# Substitutions in an antibody Fv against YhbY

The target was the ribosome assembly RNA-binding protein YhbY from Aeromonadales.

Target sequence: MSLNSHQRQFLKAQAHSLKPVVLLGNDGLSESVLKEIDSSIEHHELIKIRVNAGEGRKDQALEAASKVNAELISLVGRVAVLFRQNKDGSRFILPR

Starting Fv, numbered sequentially along each chain: VH: QVQLQESGPGLVKPSETLSLTCTVSGFSITGYDWHWVRQAPGKGLEWLGVIKSSGSTEYNTPFTSRLTISVDTSKNQFSLKLSSVTAADTAVYYCARDYNGALDHWGQGTLVTVSS VL: EIVLTQSPDFQSVTPKEKVTITCRASQSVDWYLHWYQQKPDQSPKLLIKHASLSVSGIPSRFSGSGSGTDFTLTINSLEAEDAATYYCQQSDDYPWTFGQGTKLEIK

Folding the sequences together gives this model.
Amino acid sequence: MSLNSHQRQFLKAQAHSLKPVVLLGNDGLSESVLKEIDSSIEHHELIKIRVNAGEGRKDQALEAASKVNAELISLVGRVAVLFRQNKDGSRFILPR
Amino acid sequence: QVQLQESGPGLVKPSETLSLTCTVSGFSITGYDWHWVRQAPGKGLEWLGVIKSSGSTEYNTPFTSRLTISVDTSKNQFSLKLSSVTAADTAVYYCARDYNGALDHWGQGTLVTVSS
Amino acid sequence: EIVLTQSPDFQSVTPKEKVTITCRASQSVDWYLHWYQQKPDQSPKLLIKHASLSVSGIPSRFSGSGSGTDFTLTINSLEAEDAATYYCQQSDDYPWTFGQGTKLEIK
């Protein structure tokens, strides 16, 4: 399922007050970190994570999203917003 | 393993309606977005439109009056109808699965020739 | 409508060389840019998604980079089987669009 730019803007607004639920450490996207991200996004659908600093921030955020079958909604500084909508019982009604 | 297969008539007369079906196997069609893309002989890829998991559609601007994309969940199929065809609509037609904006699975394509 | 312009349109290349293909978008598409390979008489095949992410089953010699308006597909050490036409595609906004294509031939 792909999102259009209007839907991504809506989700950015919904994410504004969220705090990161996973902070990546020295080991980056370890198996345990990915399981934590996957569990969090299954429960919340829309989450923030904090990626490692540096030039690889975007690639790390995209890798994290890809590995948990989520979309990267935004990356500001070290804070990435990920979204994965549950097929049944989603908390979100996406605009057109 | 996801497989997509286009089917339909290979020859359509001018002014008539081009009708194609994409059969999806190995995967449920529900919950995903499904696209049609075409390629005129010797030319590039042209996006035609999408049917989204919500049931809503988006069509490329030149086709908004002529194109209908629909889904039949009971048959695990989605379809394309393009009305009032001309020779300019001669192309290979592909169906494709959308995964977060990337078209990760494509059918093998079917050539449709518009000729009298 | 977001126009994607690829460069070059055509390139004749020798095996083992590094090949670079560019895609320029008429406005920012962030990372919503994808690359496809199409061999003669075959369907397009997804090579790179979201500008830089690898796709399962695709040889590691293929890589992508860029964000915003300027994107690059790199084939590091070209093989004969890589003779094909390559397309970029954006999914940032409807209508979705493809670049005009870059045809690679083997010398």

All structures and outcomes here were computed rather than measured, with each effect resting on how a structure prediction model scored the interface.

## Heavy Y32F

Heavy Y32, in CDR-H1, only grazed target M1 and K87. The candidate with phenylalanine there scored level with the starting Fv, which remained the working design. F32 made no consistent contact, so the hydroxyl had probably contributed little.

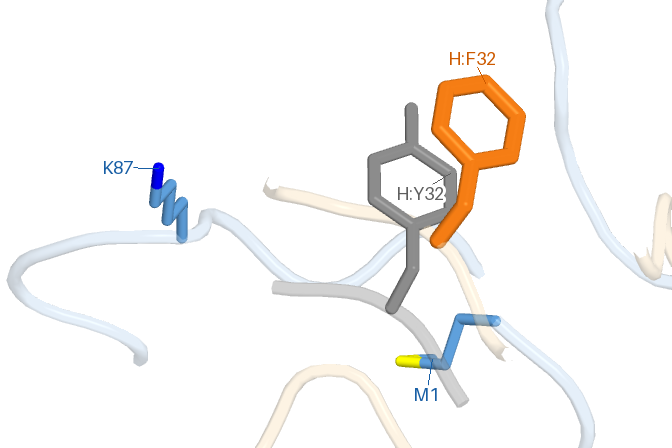
Heavy Y32F beside target M1 and K87, with the old side chain in gray, the new one in orange and target residues in blue. Only one of the repeated predictions is pictured each time, with dashes for its possible hydrogen bonds; the text follows the consensus of the predictions, so the two can differ.

## Heavy D98T

In CDR-H3, heavy D98 formed a hydrogen bond with target S2. Changing it to threonine was predicted to boost binding, and the substitution was carried forward. T98 merely brushed target M1 and S2, and heavy K52 lost its hydrogen bond to the S2 backbone. The contacts did not explain the gain, though a neutral side chain may have been easier to bury than a carboxylate.

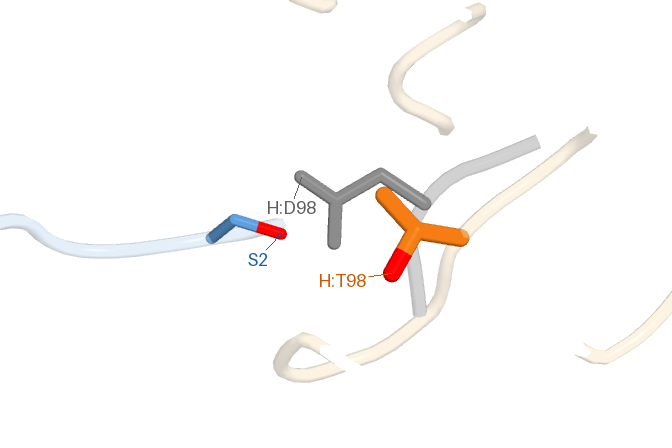
Heavy D98T shown with target S2.

## Heavy N100Y

Heavy N100, also in CDR-H3, shared a main-chain hydrogen bond with target M1 and bonded to the backbone of target A70. Tyrosine at this position left predicted binding about the same and was not kept. Y100 lay against target M1, N69, A70 and E71 and bonded to the N69 backbone. The broader packing may simply have offset the original hydrogen bonds it gave up.

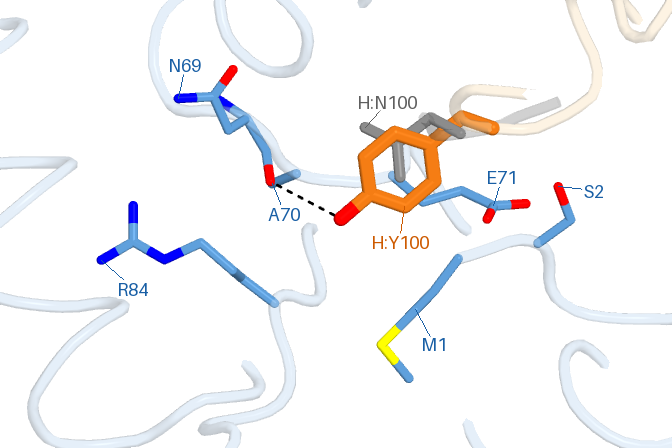
Heavy N100Y among target M1, S2, N69, A70, E71 and R84.

## Light D92Y

Light D92, in CDR-L3, formed a salt bridge with target R8, while its backbone bonded to target S5 and R8. The tyrosine candidate scored far above the working design and replaced it. Y92 kept the backbone bond to R8 and packed against both S5 and R8. An aromatic ring can lie along an arginine side chain, and that broad contact was probably worth more here than the charge pair.

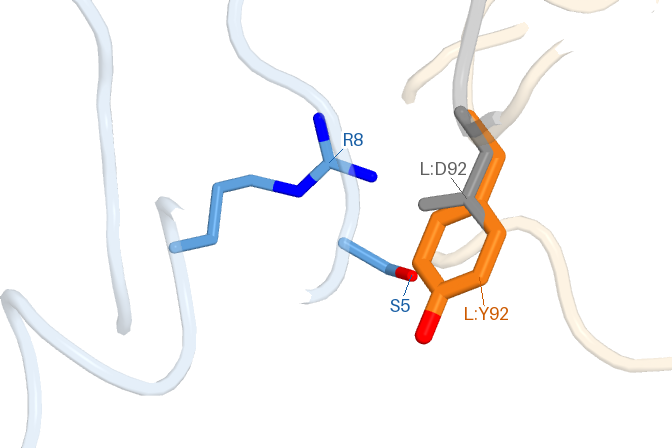
Light D92Y next to target S5 and R8.

## Heavy D33T

Heavy D33, in CDR-H1, was hydrogen-bonded to the backbone of target S2. With threonine there, the Fv was a far poorer predicted binder, so aspartate stayed. T33 lost the bond and only skimmed S2. Its shorter reach and lack of charge likely made it a poor substitute for a carboxylate, which readily accepts a bond from a backbone amide.

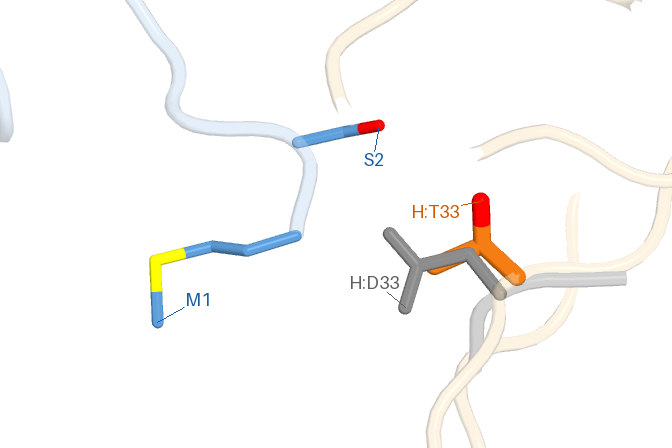
Heavy D33T beside target M1 and S2.

## Heavy K52R and light D93G

This candidate put arginine at heavy K52, a CDR-H2 residue by then without a stable target contact, and glycine at light D93, which bonded to target S5 from CDR-L3. The pair was predicted to diminish binding and was dropped.

R52 gained hydrogen bonds to target Q7 and the S2 backbone, but G93 lost the S5 bond. Packing also disappeared between light Y92 and target S5, light L53 and target E63, and heavy Y99 and target N69. Glycine may have loosened CDR-L3, although neither substitution was tested alone.

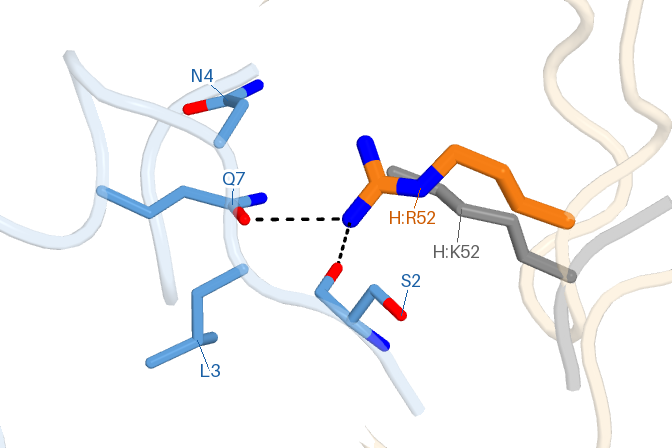
Heavy K52R with target S2, L3, N4 and Q7.

## Heavy Y99A

Heavy Y99, in CDR-H3, rested on target N69 and shared a main-chain hydrogen bond with target M1. Trimming it to alanine made no appreciable difference to the score, and the working design stood. A99 preserved the main-chain bond, while the N69 contact went, as did that of light L53 with target E63. The ring therefore seemed dispensable.

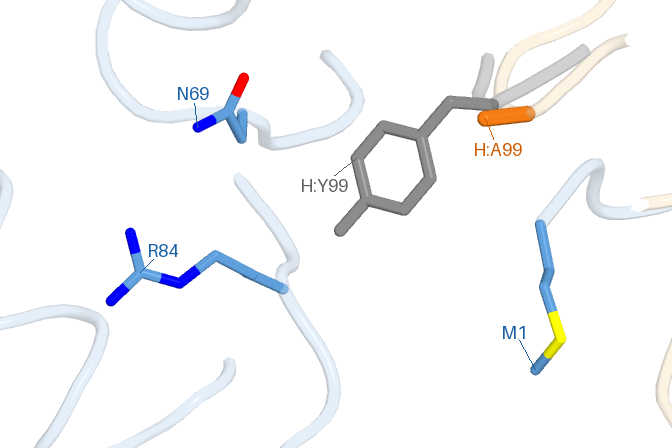
Heavy Y99A near target M1, N69 and R84.

## Heavy S54N and heavy Y99Q

Heavy S54, which had no regular target partner in CDR-H2, became asparagine, and heavy Y99, still touching target M1 and N69, became glutamine. This candidate was expected to be a stronger binder, and both substitutions entered the working design.

Q99 made no lasting contact, but N54 packed against target M1, now joined by heavy D33 and K52. Light D93 also settled against target S5. A snugger enclosure of the methionine was a plausible cause, though the gain could not be assigned to either substitution.

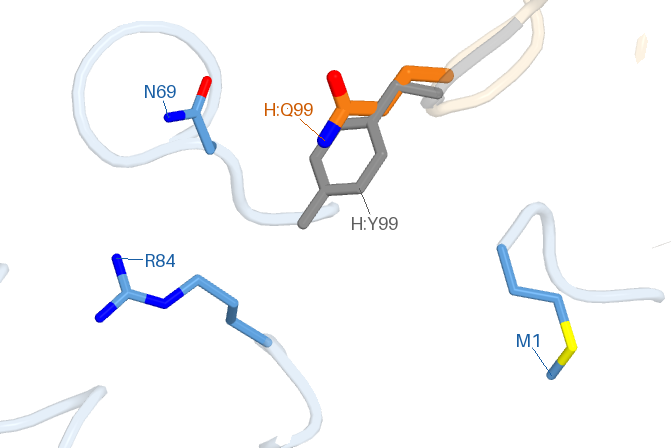
Heavy Y99Q near target M1, N69 and R84.

## Light Y92N

Light Y92 lay against target S5 and R8, with its backbone bonded to R8. The asparagine candidate scored below the working design, so tyrosine was retained. N92 kept the backbone bond and added another hydrogen bond to R8, but lost the packing. Together with the earlier aspartate, this suggested that the site favored a broad ring over a small polar partner for the arginine.

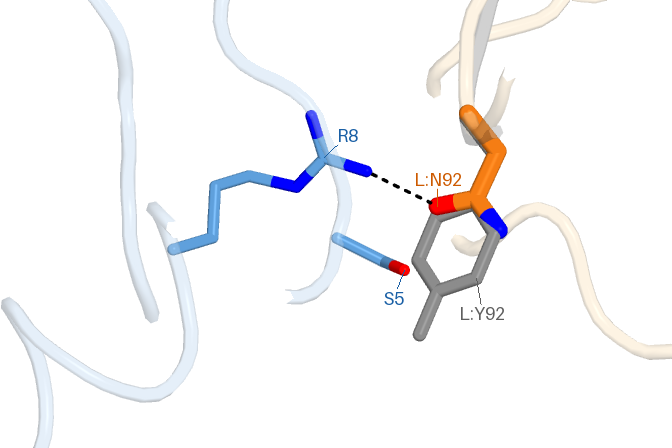
Light Y92N alongside target S5 and R8.

## Heavy T98I and light D93G

Isoleucine replaced heavy T98, which lightly touched target S2, and glycine replaced light D93, which both bonded to and packed against target S5. The result was expected to be a much weaker binder and was set aside.

I98 remained at the fringe of S2, and G93 only grazed target R8. Heavy D33, K52 and N54 all lost their packing with target M1, although light Y94 gained a bond to target S2. Disturbing the M1 and S5 contacts together may explain the size of the loss.

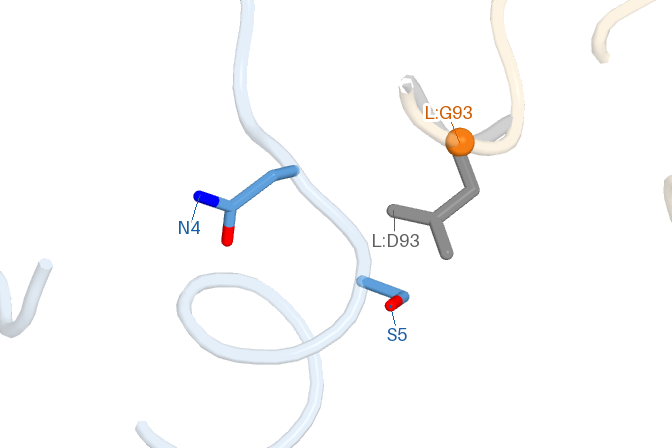
Light D93G beside target N4 and S5.

## Heavy N54D and light Y94R

Heavy N54, lying against target M1, was changed to aspartate, and light Y94, lying against target N4 from CDR-L3, to arginine. Together they gave a poorer predicted binder and were not adopted. D54 held no stable contact, and R94 just reached target S2 and N4. Heavy D33 and K52 stopped packing against M1, as did light D93 against target S5. Either new charge could have unsettled the fit around the target's N-terminal segment.

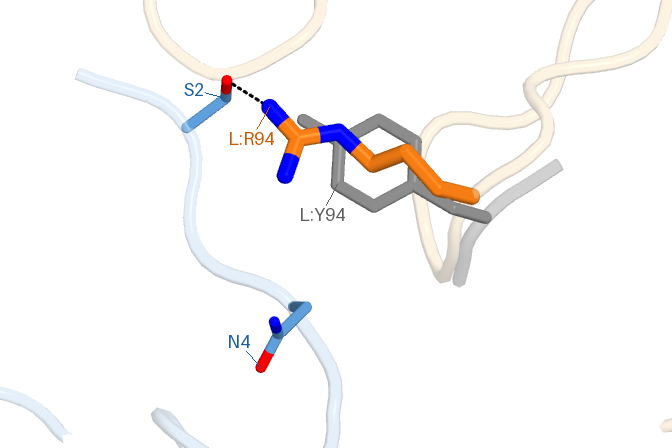
Light Y94R with target S2 and N4.

## Light H50F and light Y94N

Light H50, which contacted target L62 from CDR-L2, became phenylalanine, while light Y94, against target N4, became asparagine. The candidate scored on a par with the working design, which was left as it was.

F50 still packed against L62, whereas N94 hardly met N4. Heavy K52 regained its bond to the target S2 backbone, and light D93 lost its packing with target S5. Both substitutions may have been tolerated, or their effects may have cancelled.

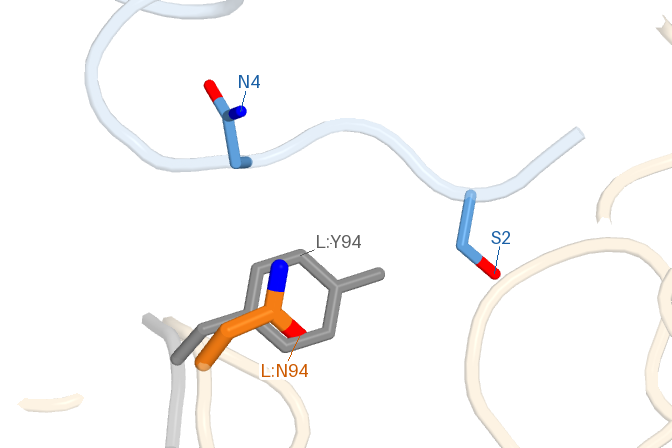
Light Y94N with target S2 and N4.

## Light D30W

Light D30, in CDR-L1, had no persistent contact with the target. Tryptophan there was predicted to diminish binding and was not kept. W30 reached target K12, but light S67, in the framework, lost its packing against target K58. The bulky indole may have shifted the light chain enough to cost more than the new contact returned.

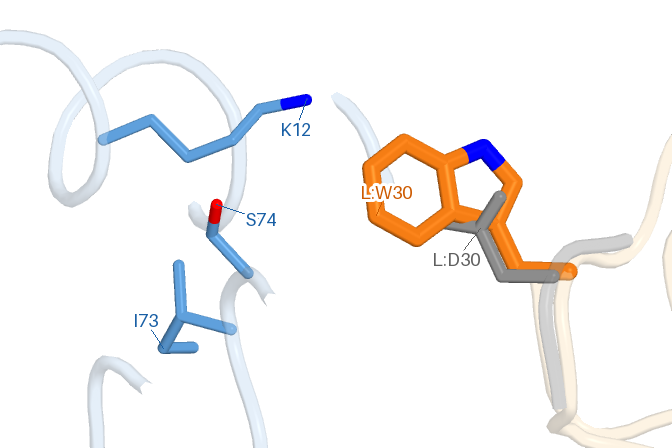
Light D30W near target K12, I73 and S74.

## Light S52L and light D93T

Leucine took the place of light S52, a CDR-L2 residue hydrogen-bonded to target D59, and threonine that of light D93, the partner of target S5. This candidate scored below the working design and went no further. L52 packed against D59 and L62 on a target helix, while T93 only skimmed target S5 and R8. Each position had lost a hydrogen bond, and the added nonpolar contact apparently did not compensate.

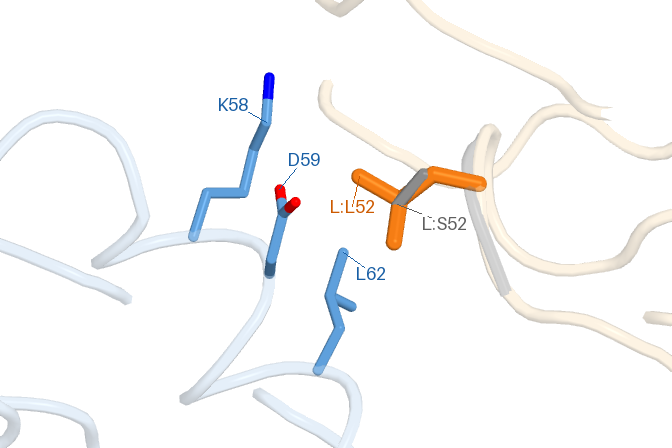
Light S52L beside target K58, D59 and L62.

## Light D93I

Light D93, with its hydrogen bond and packing to target S5, was next changed on its own, to isoleucine. The Fv was expected to be a weaker binder, and aspartate remained. I93 made only glancing contact with target S5 and R8, and neighboring light Y92 lost its packing against S5. This pointed to the aspartate as an anchor for CDR-L3, consistent with the paired candidates that had put glycine or threonine there.

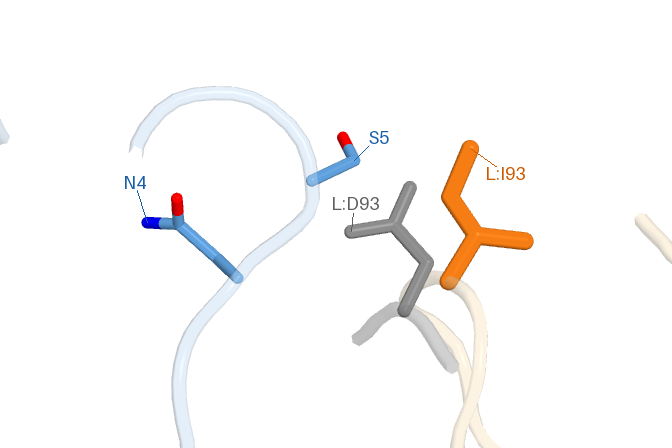
Light D93I next to target N4 and S5.

## Light K49Y

Light K49, a framework residue, just brushed target S66. Tyrosine made the candidate a poorer predicted binder, so lysine was kept. Y49 formed a hydrogen bond with S66, but bonds were lost between the heavy G101 backbone and target S2, and between light W31 and the target L72 backbone. Light S67 also came off target K58. Accommodating the ring probably nudged the whole Fv on the target.

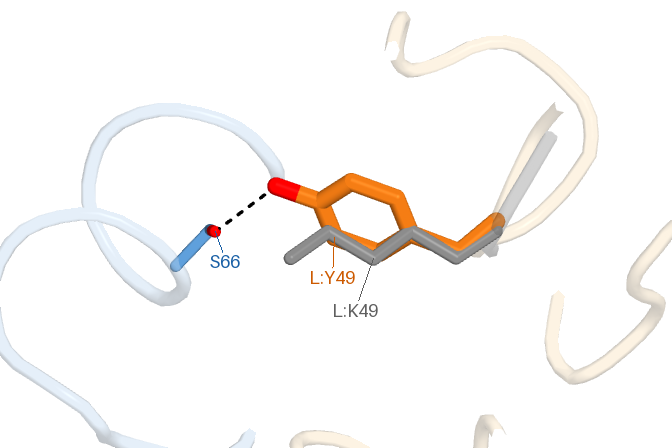
Light K49Y shown with target S66.

## Heavy D33S and light S91T

Heavy D33, which packed against target M1 and bonded to the S2 backbone, became serine. Light S91, in marginal contact with target L3 and R8 from CDR-L3, became threonine. The candidate scored far below the working design and was discarded.

T91 sat much as serine had, but S33 only grazed M1 and S2. Heavy N54 lost its packing with M1, and light D93 with target S5, although heavy Q99 gained a main-chain bond to M1. Given the earlier heavy D33T result, losing the aspartate was the likelier cause.

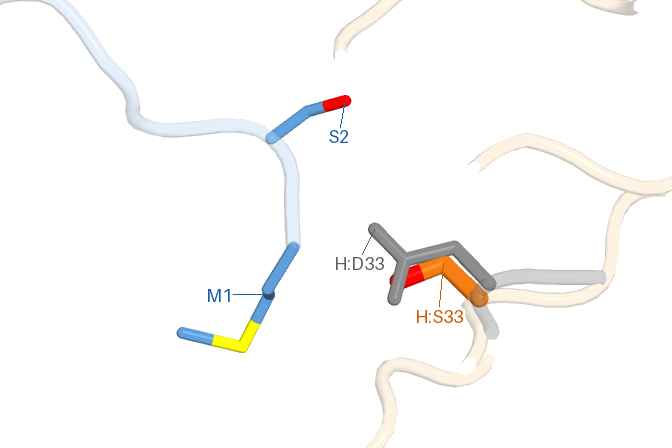
Heavy D33S beside target M1 and S2.

## The final design: heavy S54N, D98T and Y99Q with light D92Y

The best design carried these four substitutions. It was a far better predicted binder than the starting Fv, and its interface was modelled with confidence.

Final sequence: VH: QVQLQESGPGLVKPSETLSLTCTVSGFSITGYDWHWVRQAPGKGLEWLGVIKSNGSTEYNTPFTSRLTISVDTSKNQFSLKLSSVTAADTAVYYCARTQNGALDHWGQGTLVTVSS VL: EIVLTQSPDFQSVTPKEKVTITCRASQSVDWYLHWYQQKPDQSPKLLIKHASLSVSGIPSRFSGSGSGTDFTLTINSLEAEDAATYYCQQSYDYPWTFGQGTKLEIK

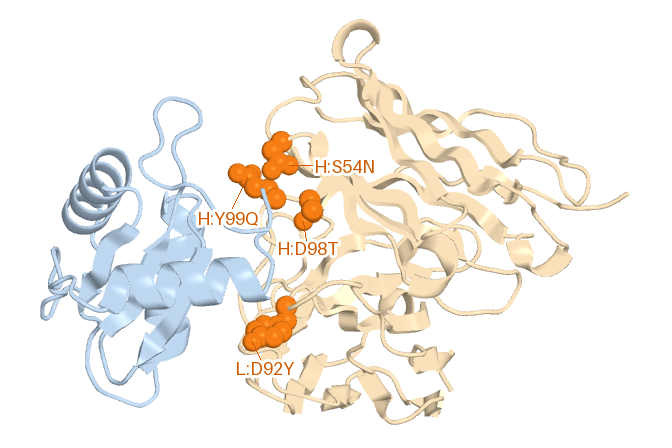
The whole final complex, with the target in pale blue, the Fv in pale orange and side chains that differ from the start as orange spheres.

## What YhbY wanted from a binder

The predictions favored a close fit around the target's N-terminal residues. That meant aspartate at heavy 33 to bond to the target S2 backbone, with heavy K52 and N54 helping to enclose target M1. At target S5 and R8, they favored an aromatic ring at light 92 and a hydrogen-bonding aspartate at light 93. Heavy 98 did better with small, neutral threonine than with aspartate, and heavy 99 needed no ring.

The light chain also covered a target strand and helix. Its aromatic W31 and Y32 packed along the strand and bonded to the target L72 backbone, light H50 and L53 met target L62, and light S52 bonded to target D59. Light W96 lay against target S2. None of these positions was varied alone, so their preferences were suggested mainly by the modelled contacts.

The predictions argued against replacing heavy D33 or light D93, against large aromatics at light 30 and 49, and against adding charge through heavy N54D and light Y94R together. A new contact generally brought no predicted gain when established contacts elsewhere were lost with it.